# Reshaping a nanobody against bacterial single-stranded DNA-binding protein

The target is a bacterial single-stranded DNA-binding protein, which coats and protects exposed DNA strands.

Target sequence: MAGSVNKVILIGHLGRDPETRTTGAGSRVVIFSLATSESWRDRDSGERRQRTEWHNVVVYNEPLGKIAEQYLRKGSLCYLEGQLATRSYTDKDGVERKVTEILLKAFRGELALLDRAERSAPDESDYGRESSRPAHDDRRMSMGDTPRAPTSQQIDDDIPF

Starting nanobody (VHH): EVQLVESGGGLVQPGGSLRLSCAASGFTISDFTMSWVRQAPGKGLEWIGVIRRDGSTIYNPSLKSLVTISRDNSKNTLYLQMNSLRAEDTATYYCARLPTVSGGESVEGLYIWGQGTTVTVSS

Structure prediction before any mutation:
């Protein structure tokens, strides 16, 4: 069967630091949650409304996983391309569950940090310049109602990989 | 050596238009997702948009009616067209090559950013 397309493009903020896990097959994966938000004016009340959608991102692509581990943190703004996948698993109580994920597979996908991160050289003791990143999210002060940082994340630690 | 050099900034009046350029050397821009980002004085970074390897663009929704990203592959140059400029568009504008794994398992290394070009919107 030819003619299908499975591509997802997301730009959003991480809900917490990426985690590295080992799959049942022994492969390393990097996982994180990504928030995307939209806002609109409520037709009935006139109030500004906002909806945030949380996405489960799983990075099987090893080079991109290294980028995620090294550069992405809670609140980071990133761009990604991947594909949707829904899989079933049995939880600890024996209940079958489904999870929908955005996969960055080997040889496929893109992942990029949209924040300007200053990577210090290994010899950063030259004159004592502060090279650590601020904890606050000033770089997210856009013109919209977009939150400066996600307030929560929805990664379920019980999900097997 | 890989470089990105922005140009075209300067003083412009409110309501005006400006086209910024980003000349790339040491790599082919159509092999990477490229981006424009800006930083207003005293503010954090704000992404403007990306142009994907196939030439399609994705914009920050708050800016999408005001900006257009394009590229000229024969000149290895990325462009940002800005219209209807306002005082709040005063910023340093940067182009960036995003880290991209293209066709392989190799890491394409770090972000490459230009030094920026400053746009001041003032009457």
């Amino acid at each position: 069967m030819a003619g299908s397309v499975n591509k997802v493009i997301l730009i959003g903020h991480l809900g917490r630091d990426p985690e590295t896990r080992t799959t049942g097959a022994g492969s390393r994966v990097v996982i994180f949650s990504l928030a995307t938000s939209e806002s609109w004016r409520d037709r009935d009340s006139g109030e500004r409304r906002q909806r945030t959608e949380w996405h489960n991102v799983v990075v099987y692509n090893e080079p991109l996983g290294k980028i995620a581990e090294q550069y992405l943190r809670k609140g980071s703004l990133c761009y990604l391309e991947g594909q949707l996948a829904t899989r079933s698993y049995t939880d600890k109580d024996g209940v079958e569950r489904k999870v929908t994920e955005i996969l960055l597979k080997a040889f496929r996908g893109e992942l990029a940090l949209l924040d300007r991160a200053e990577r210090s050289a290994p010899d950063e003791s030259d004159y004592g310049r502060e090279s650590s990143r601020p904890a606050h999210d000033d770089r997210r002060m856009s013109m919209g109602d977009t939150p400066r940082a996600p307030t929560s994340q929805q990664i379920d630690d019980d999900i097997p990989f | 050596e890989v470089q990105l050099v922005e140009s075209g900034g300067g003083l412009v009046q409110p309501g005006g238009s400006l086209r910024l350029s980003c000349a790339a050397s040491g790599f082919t821009i159509s092999d990477f997702t490229m981006s424009w980002v800006r930083q207003a004085p005293g503010k954090g970074l704000e992404w403007i948009g990306v142009i994907r390897r196939d030439g399609s663009t994705i914009y920050n929704p708050s800016l999408k009616s005001l900006v257009t990203i394009s590229r000229d592959n024969s000149k290895n140059t990325l462009y940002l067209q800005m219209n209807s400029l306002r005082a709040e568009d005063t910023a340093t504008y940067y182009c960036a090559r995003l880290p991209t794994v293209s066709g392989g398992e190799s890491v394409e290394g770090l972000y490459i950013w230009g030094q920026g070009t400053t746009v001041t919107v003032s009457s």

The site on the target combines hydrophobic strand residues (I9, I11, L77, Y79 and L111 to L113) with acidic E81 and E110. Helical P63, L64, I67 and Y71 also belong to it, as do loop residues such as N61, F107, G109, L114 and R116.

All structures and outcomes here are model predictions, so experiments might show otherwise. Numbering is sequential along each chain, with no antibody scheme. Residues belong to the binder unless identified as the target's, and the baseline is the best design so far.

## Candidate 1

Problem: Hypothetically, would I58->M in CDR2 make this nanobody worse or better at binding?

Solution: Worse, by prediction, so the starting design remains the baseline. I58 rests against target I9. The methionine variant cannot be placed with confidence, so its contacts offer no explanation.

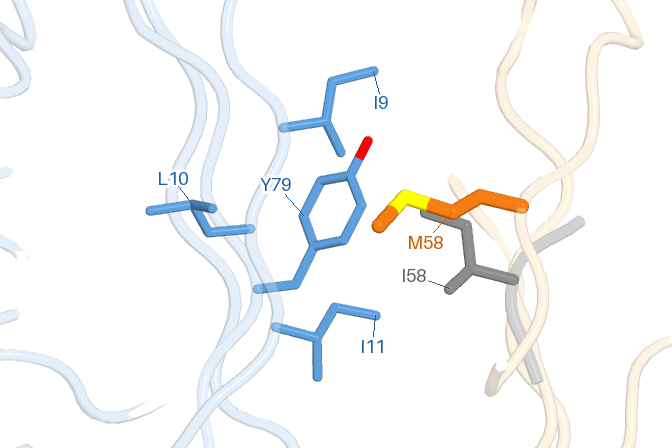
I58->M near target I9, I11 and Y79, with the old side chain gray, the new one orange and target residues blue. These views use one predicted model apiece and draw its polar contacts as dashes; the text follows the consensus of the predictions, so the two can differ.

## Candidate 2

Problem: Indicate whether T33->F in CDR1 with V101->A in CDR3 raises, lowers or preserves binding.

Solution: The pair raises predicted binding and joins the baseline. Position 33 trades a hydrogen bond to target E110 for packing against target Y79 and E110. In a shifted pose, position 101 leaves target P63, still touches target L64 and gains a backbone hydrogen bond with target L111. The ring may add useful surface while alanine lets the backbone approach, but their contributions cannot be separated here.

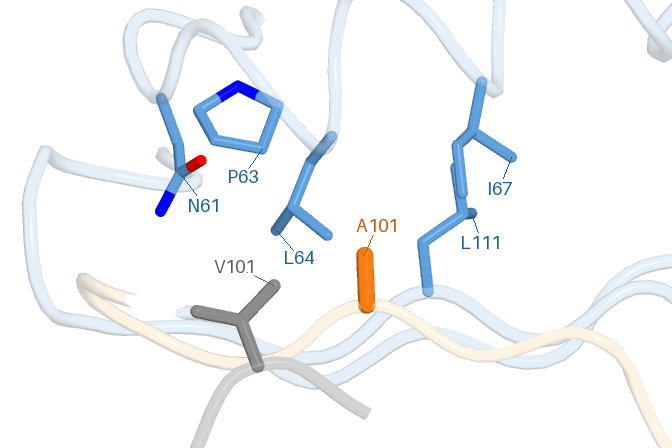
V101->A with target P63, L64, I67 and L111.

## Candidate 3

Problem: Would the CDR1 variant S35->I bind more weakly or more strongly than the baseline?

Solution: Probably neither; the predictions are roughly equal, and S35 stays. Serine only grazes target L114, whereas isoleucine packs against it as the pose shifts, to no evident benefit.

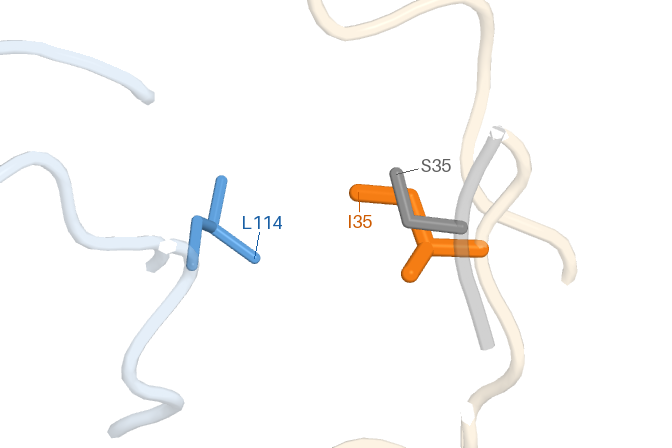
S35->I beside target L114.

## Candidate 4

Problem: What's the verdict on P99->L in CDR3?

Solution: Favourable: modelled binding improves, and L99 is carried forward. Leucine keeps proline's packing and backbone hydrogen bond with target L113 and also reaches target Y71, which plausibly suits a longer hydrophobic side chain. The pose shifts too: S102 gains a hydrogen bond to target E110, and Y111 leaves target A117.

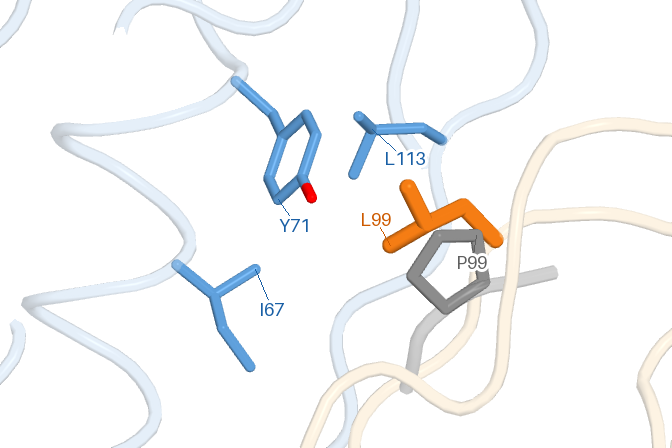
P99->L with target I67, Y71 and L113.

## Candidate 5

Problem: Would Y111->A in CDR3 be a step backward?

Solution: No, it is a predicted step forward, and A111 enters the baseline. Tyrosine lies against target L113, D115 and R116 and hydrogen-bonds to the backbone of target D115. Alanine makes no lasting contact, so the contacts do not explain the gain.

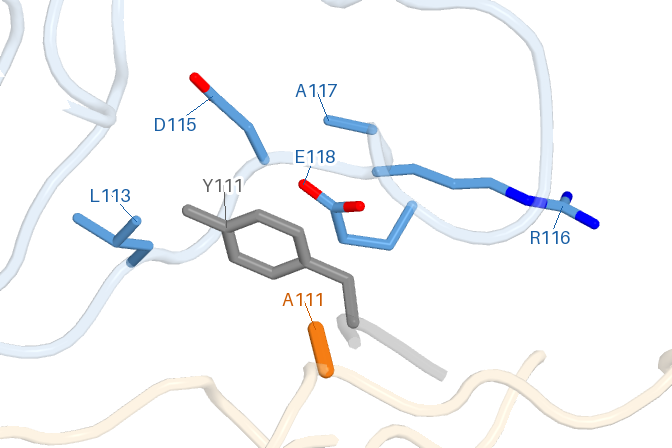
Y111->A with target L113, D115 and R116.

## Candidate 6

Problem: Hypothetically, would S102->L in CDR3 make binding worse or better?

Solution: Far worse in the model, so S102 stays. Serine's hydrogen bond to target E110 disappears, and leucine finds no steady partner. As the pose shifts, T100 leaves target A112, and A101 loses both target I67 and its backbone bond with target L111. New packing of V50 on target Y79 and A101 on target L64 does not compensate. A bulky, nonpolar side chain here probably unseats the loop.

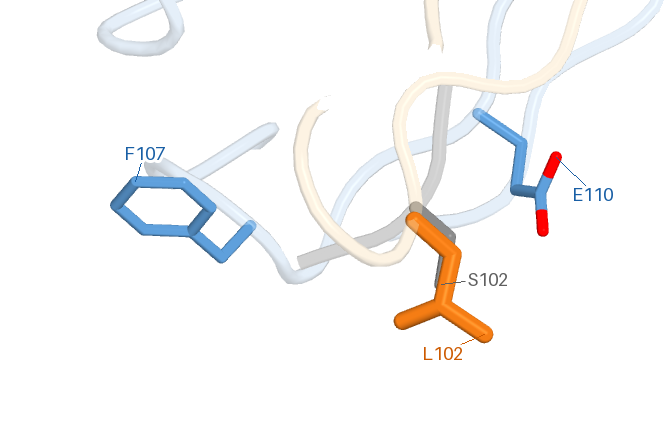
S102->L near target F107 and E110, with the old binder laid onto the new pose.

## Candidate 7

Problem: Indicate whether combining L99->F, S102->N, G103->R and G104->L in CDR3 raises, lowers or preserves binding.

Solution: It lowers computed binding, and the baseline stands. In the altered pose, F99 meets target I67 but gives up target Y71 and L113, including the backbone bond. N102 merely brushes target L64 and G109 instead of bonding to target E110. R103 loses glycine's backbone bond with target G109, and L104 loses a faint contact with target F107. The added bulk may crowd the loop, though no single replacement can be blamed.

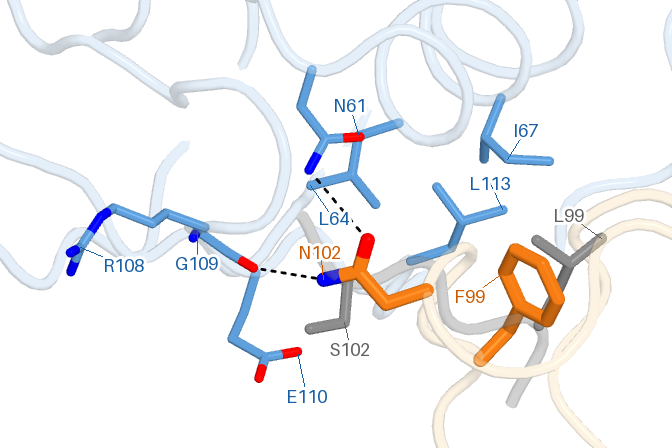
L99->F and S102->N with target L64, I67, G109, E110 and L113.

## Candidate 8

Problem: Would the CDR3 variant G103->T bind more weakly or more strongly than the baseline?

Solution: More weakly, the model predicts, so G103 stays. The backbone hydrogen bond with target G109 is lost and threonine holds no steady contact, although the shifted pose brings framework Y94 against target R116. Glycine may allow a backbone shape that branched threonine resists.

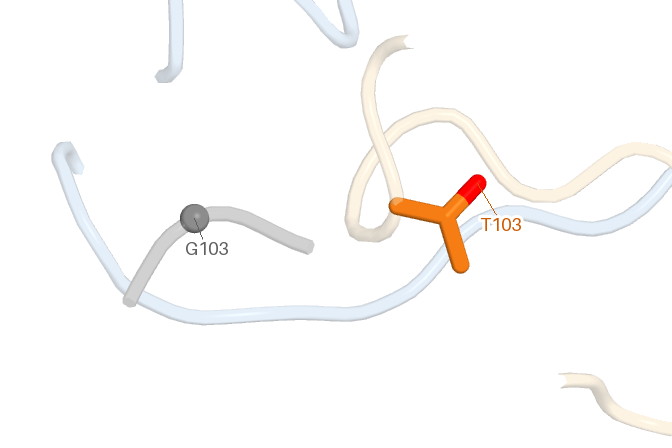
G103->T, with the old binder laid onto the new pose and no target residue near enough to draw.

## Candidate 9

Problem: What's the verdict on I112->Y in CDR3?

Solution: Neutral. Predicted binding is about the same, and I112 is retained. Neither side chain engages the target steadily, which probably explains the tolerance.

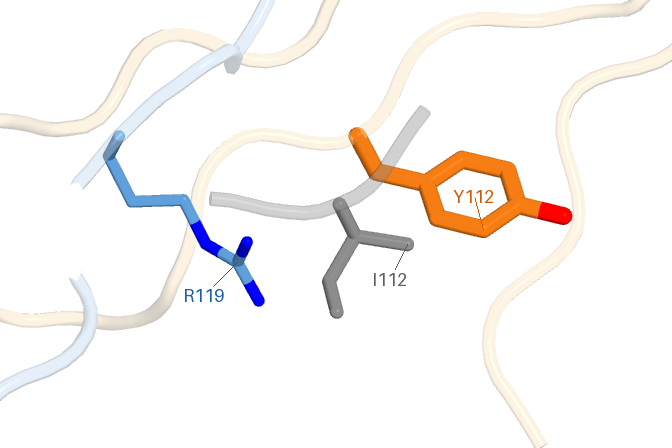
I112->Y with target R119.

## Candidate 10

Problem: Would F33->Y in CDR1 with L98->V in CDR3 be a step backward?

Solution: Yes, modelled binding worsens, and neither is kept. Both rings at position 33 meet target Y79, and V98 adds target L113 to leucine's contacts with target A112 and L114. S102 loses its hydrogen bond to target E110, but with the local packing preserved, the cause of the decline is unclear.

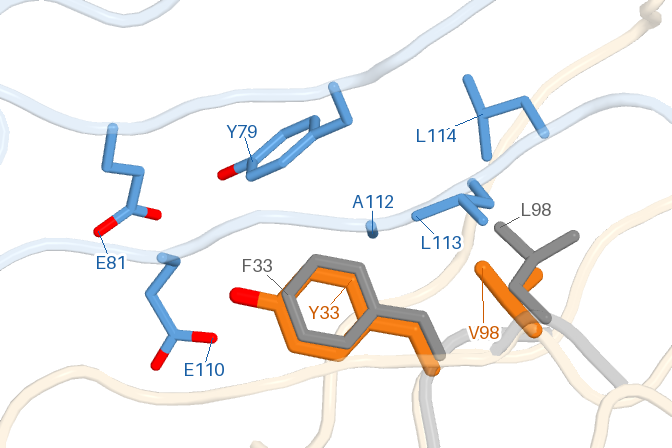
F33->Y and L98->V with target Y79, E110, A112, L113 and L114.

## Candidate 11

Problem: Hypothetically, would F33->V alone make binding worse or better?

Solution: Worse, by prediction, so F33 remains. Valine still touches target Y79, but T100 leaves target A112, A101 leaves target I67, and the S102 hydrogen bond to target E110 becomes simple packing. V50 and R52 gain contacts with target Y79 and I9, respectively. The larger CDR1 ring may help seat CDR3.

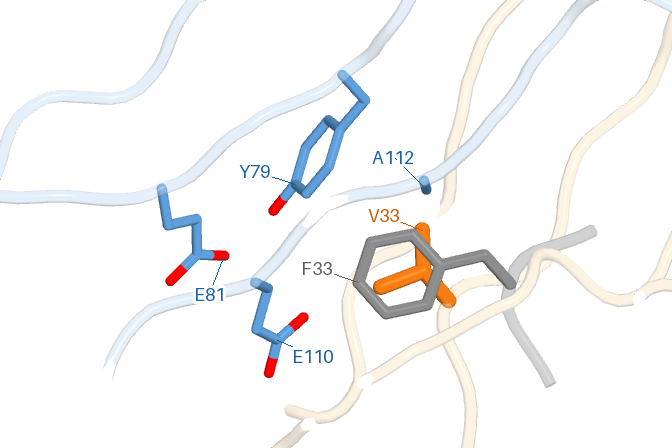
F33->V with target Y79, E81, E110 and A112.

## Candidate 12

Problem: Indicate whether G104->N in CDR3 raises, lowers or preserves binding.

Solution: It roughly preserves computed binding, and the baseline is unchanged. Both residues only skim target F107. S102 loses its hydrogen bond to target E110 at no clear cost, suggesting that this bond is dispensable and does not alone explain the earlier losses.

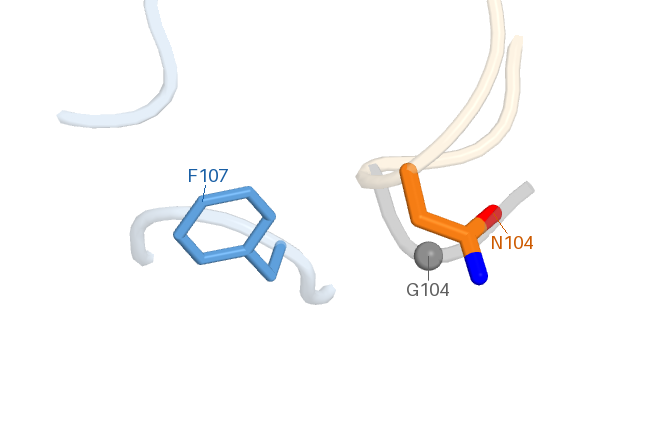
G104->N beside target F107.

## Candidate 13

Problem: Would restoring two starting residues, F33->T and L99->P, give weaker or stronger binding than the baseline?

Solution: Much weaker in the prediction, so F33 and L99 stay. T33 still meets target Y79, but P99 settles on target A112, losing target Y71 and L113 along with the backbone bond. The pose moves, separating R52 from target Y79 and A101 from target I67. V50, R52 and Y94 pick up target Y79, I9 and R116, respectively, without making up the loss. The two larger hydrophobic residues appear to support the wider interface.

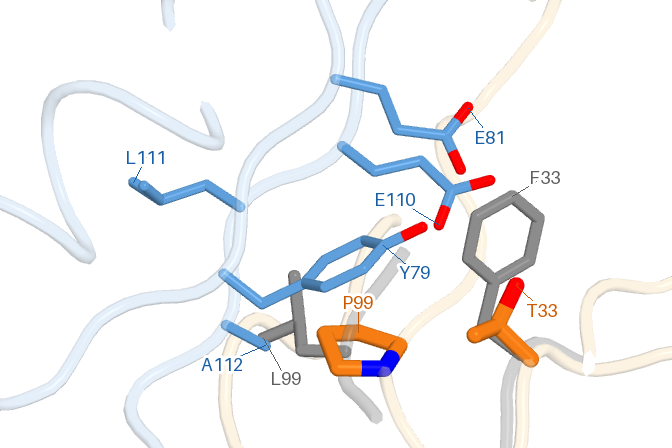
L99->P and F33->T near target Y79, E110 and A112, with the old binder laid onto the new pose.

## Candidate 14

Problem: What's the verdict on D31->S in CDR1 with G104->T, S106->G and V107->P in CDR3?

Solution: Favourable: predicted binding improves, and all four enter the baseline. T104 packs against target F107, which glycine only grazes. P107 rests on target I67 and G106 brushes target P63, where their predecessors have no steady contact. Position 31 stays out of contact, while A101 releases target I67 and S102 loses its bond to target E110. New packing and a stiffening proline may help, but no replacement is tested alone.

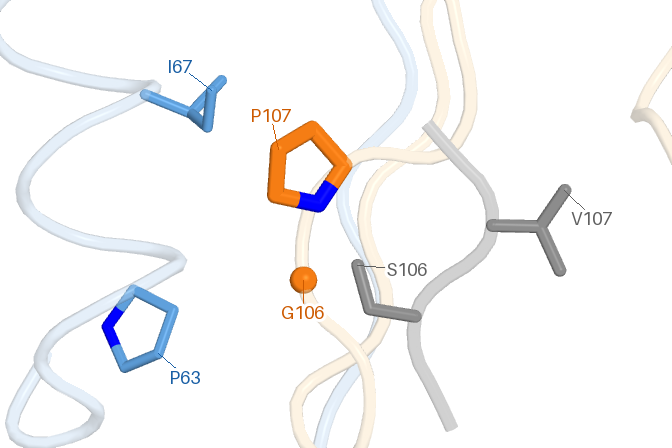
V107->P and S106->G near target P63 and I67, with the old binder laid onto the new pose.

## Candidate 15

Problem: Would A101->P with S102->M in CDR3 be a step backward?

Solution: Yes, modelled binding worsens greatly, and both are dropped. P101 touches target L64 and E110 but lacks alanine's backbone bond with target L111, plausibly because proline has no amide hydrogen to donate. M102 loses serine's light contacts with target L64, G109 and E110. In the shifted pose, R52 leaves target Y79 and G103 loses a hydrogen bond to target N61, despite new packing by F33, L45 and V50. Either replacement could be responsible.

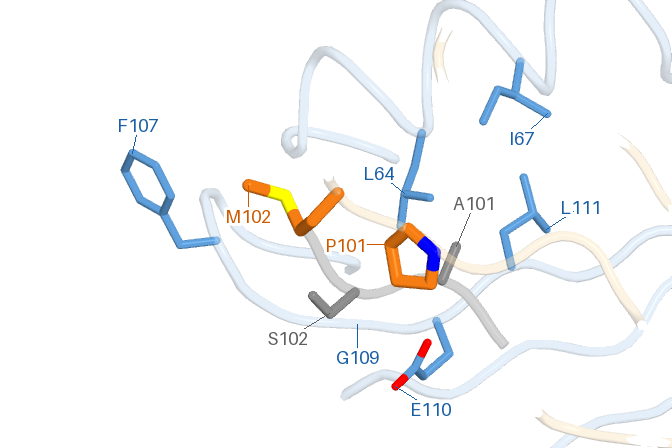
A101->P and S102->M with target L64, G109, E110 and L111.

## What this target wants from a binder

Candidate 14 is the best design overall, predicted to bind far better than the start and modelled with a confident interface. It carries D31->S, T33->F, P99->L, V101->A, G104->T, S106->G, V107->P and Y111->A.

Final sequence: EVQLVESGGGLVQPGGSLRLSCAASGFTISSFFMSWVRQAPGKGLEWIGVIRRDGSTIYNPSLKSLVTISRDNSKNTLYLQMNSLRAEDTATYYCARLLTASGTEGPEGLAIWGQGTTVTVSS

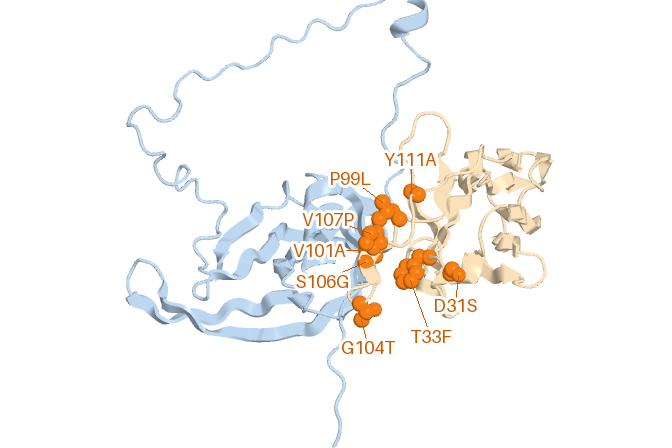
The whole final complex, with the target pale blue, the binder pale orange and side chains that differ from the start as orange spheres.

The predictions favour phenylalanine at 33 against target Y79 and leucine at 99 against target I67, Y71 and L113. They also favour a CDR3 whose backbone bonds to the target's, pairing L99, A101 and G103 with target L113, L111 and G109, respectively. T104 and P107 add packing on target F107 and I67, and alanine is preferred to tyrosine at 111.

Among the retained residues, W47 and L98 cover the hydrophobic patch around target L114, I58 meets target Y79, and W113 meets target R116. R52 and R53 form salt bridges with target E81 and E110, although neither the arginines nor the tryptophans are varied.

The predictions argue against valine at 33, methionine at 58 and bulkier side chains from 101 to 103, where small residues seem to let the loop lie close against the target.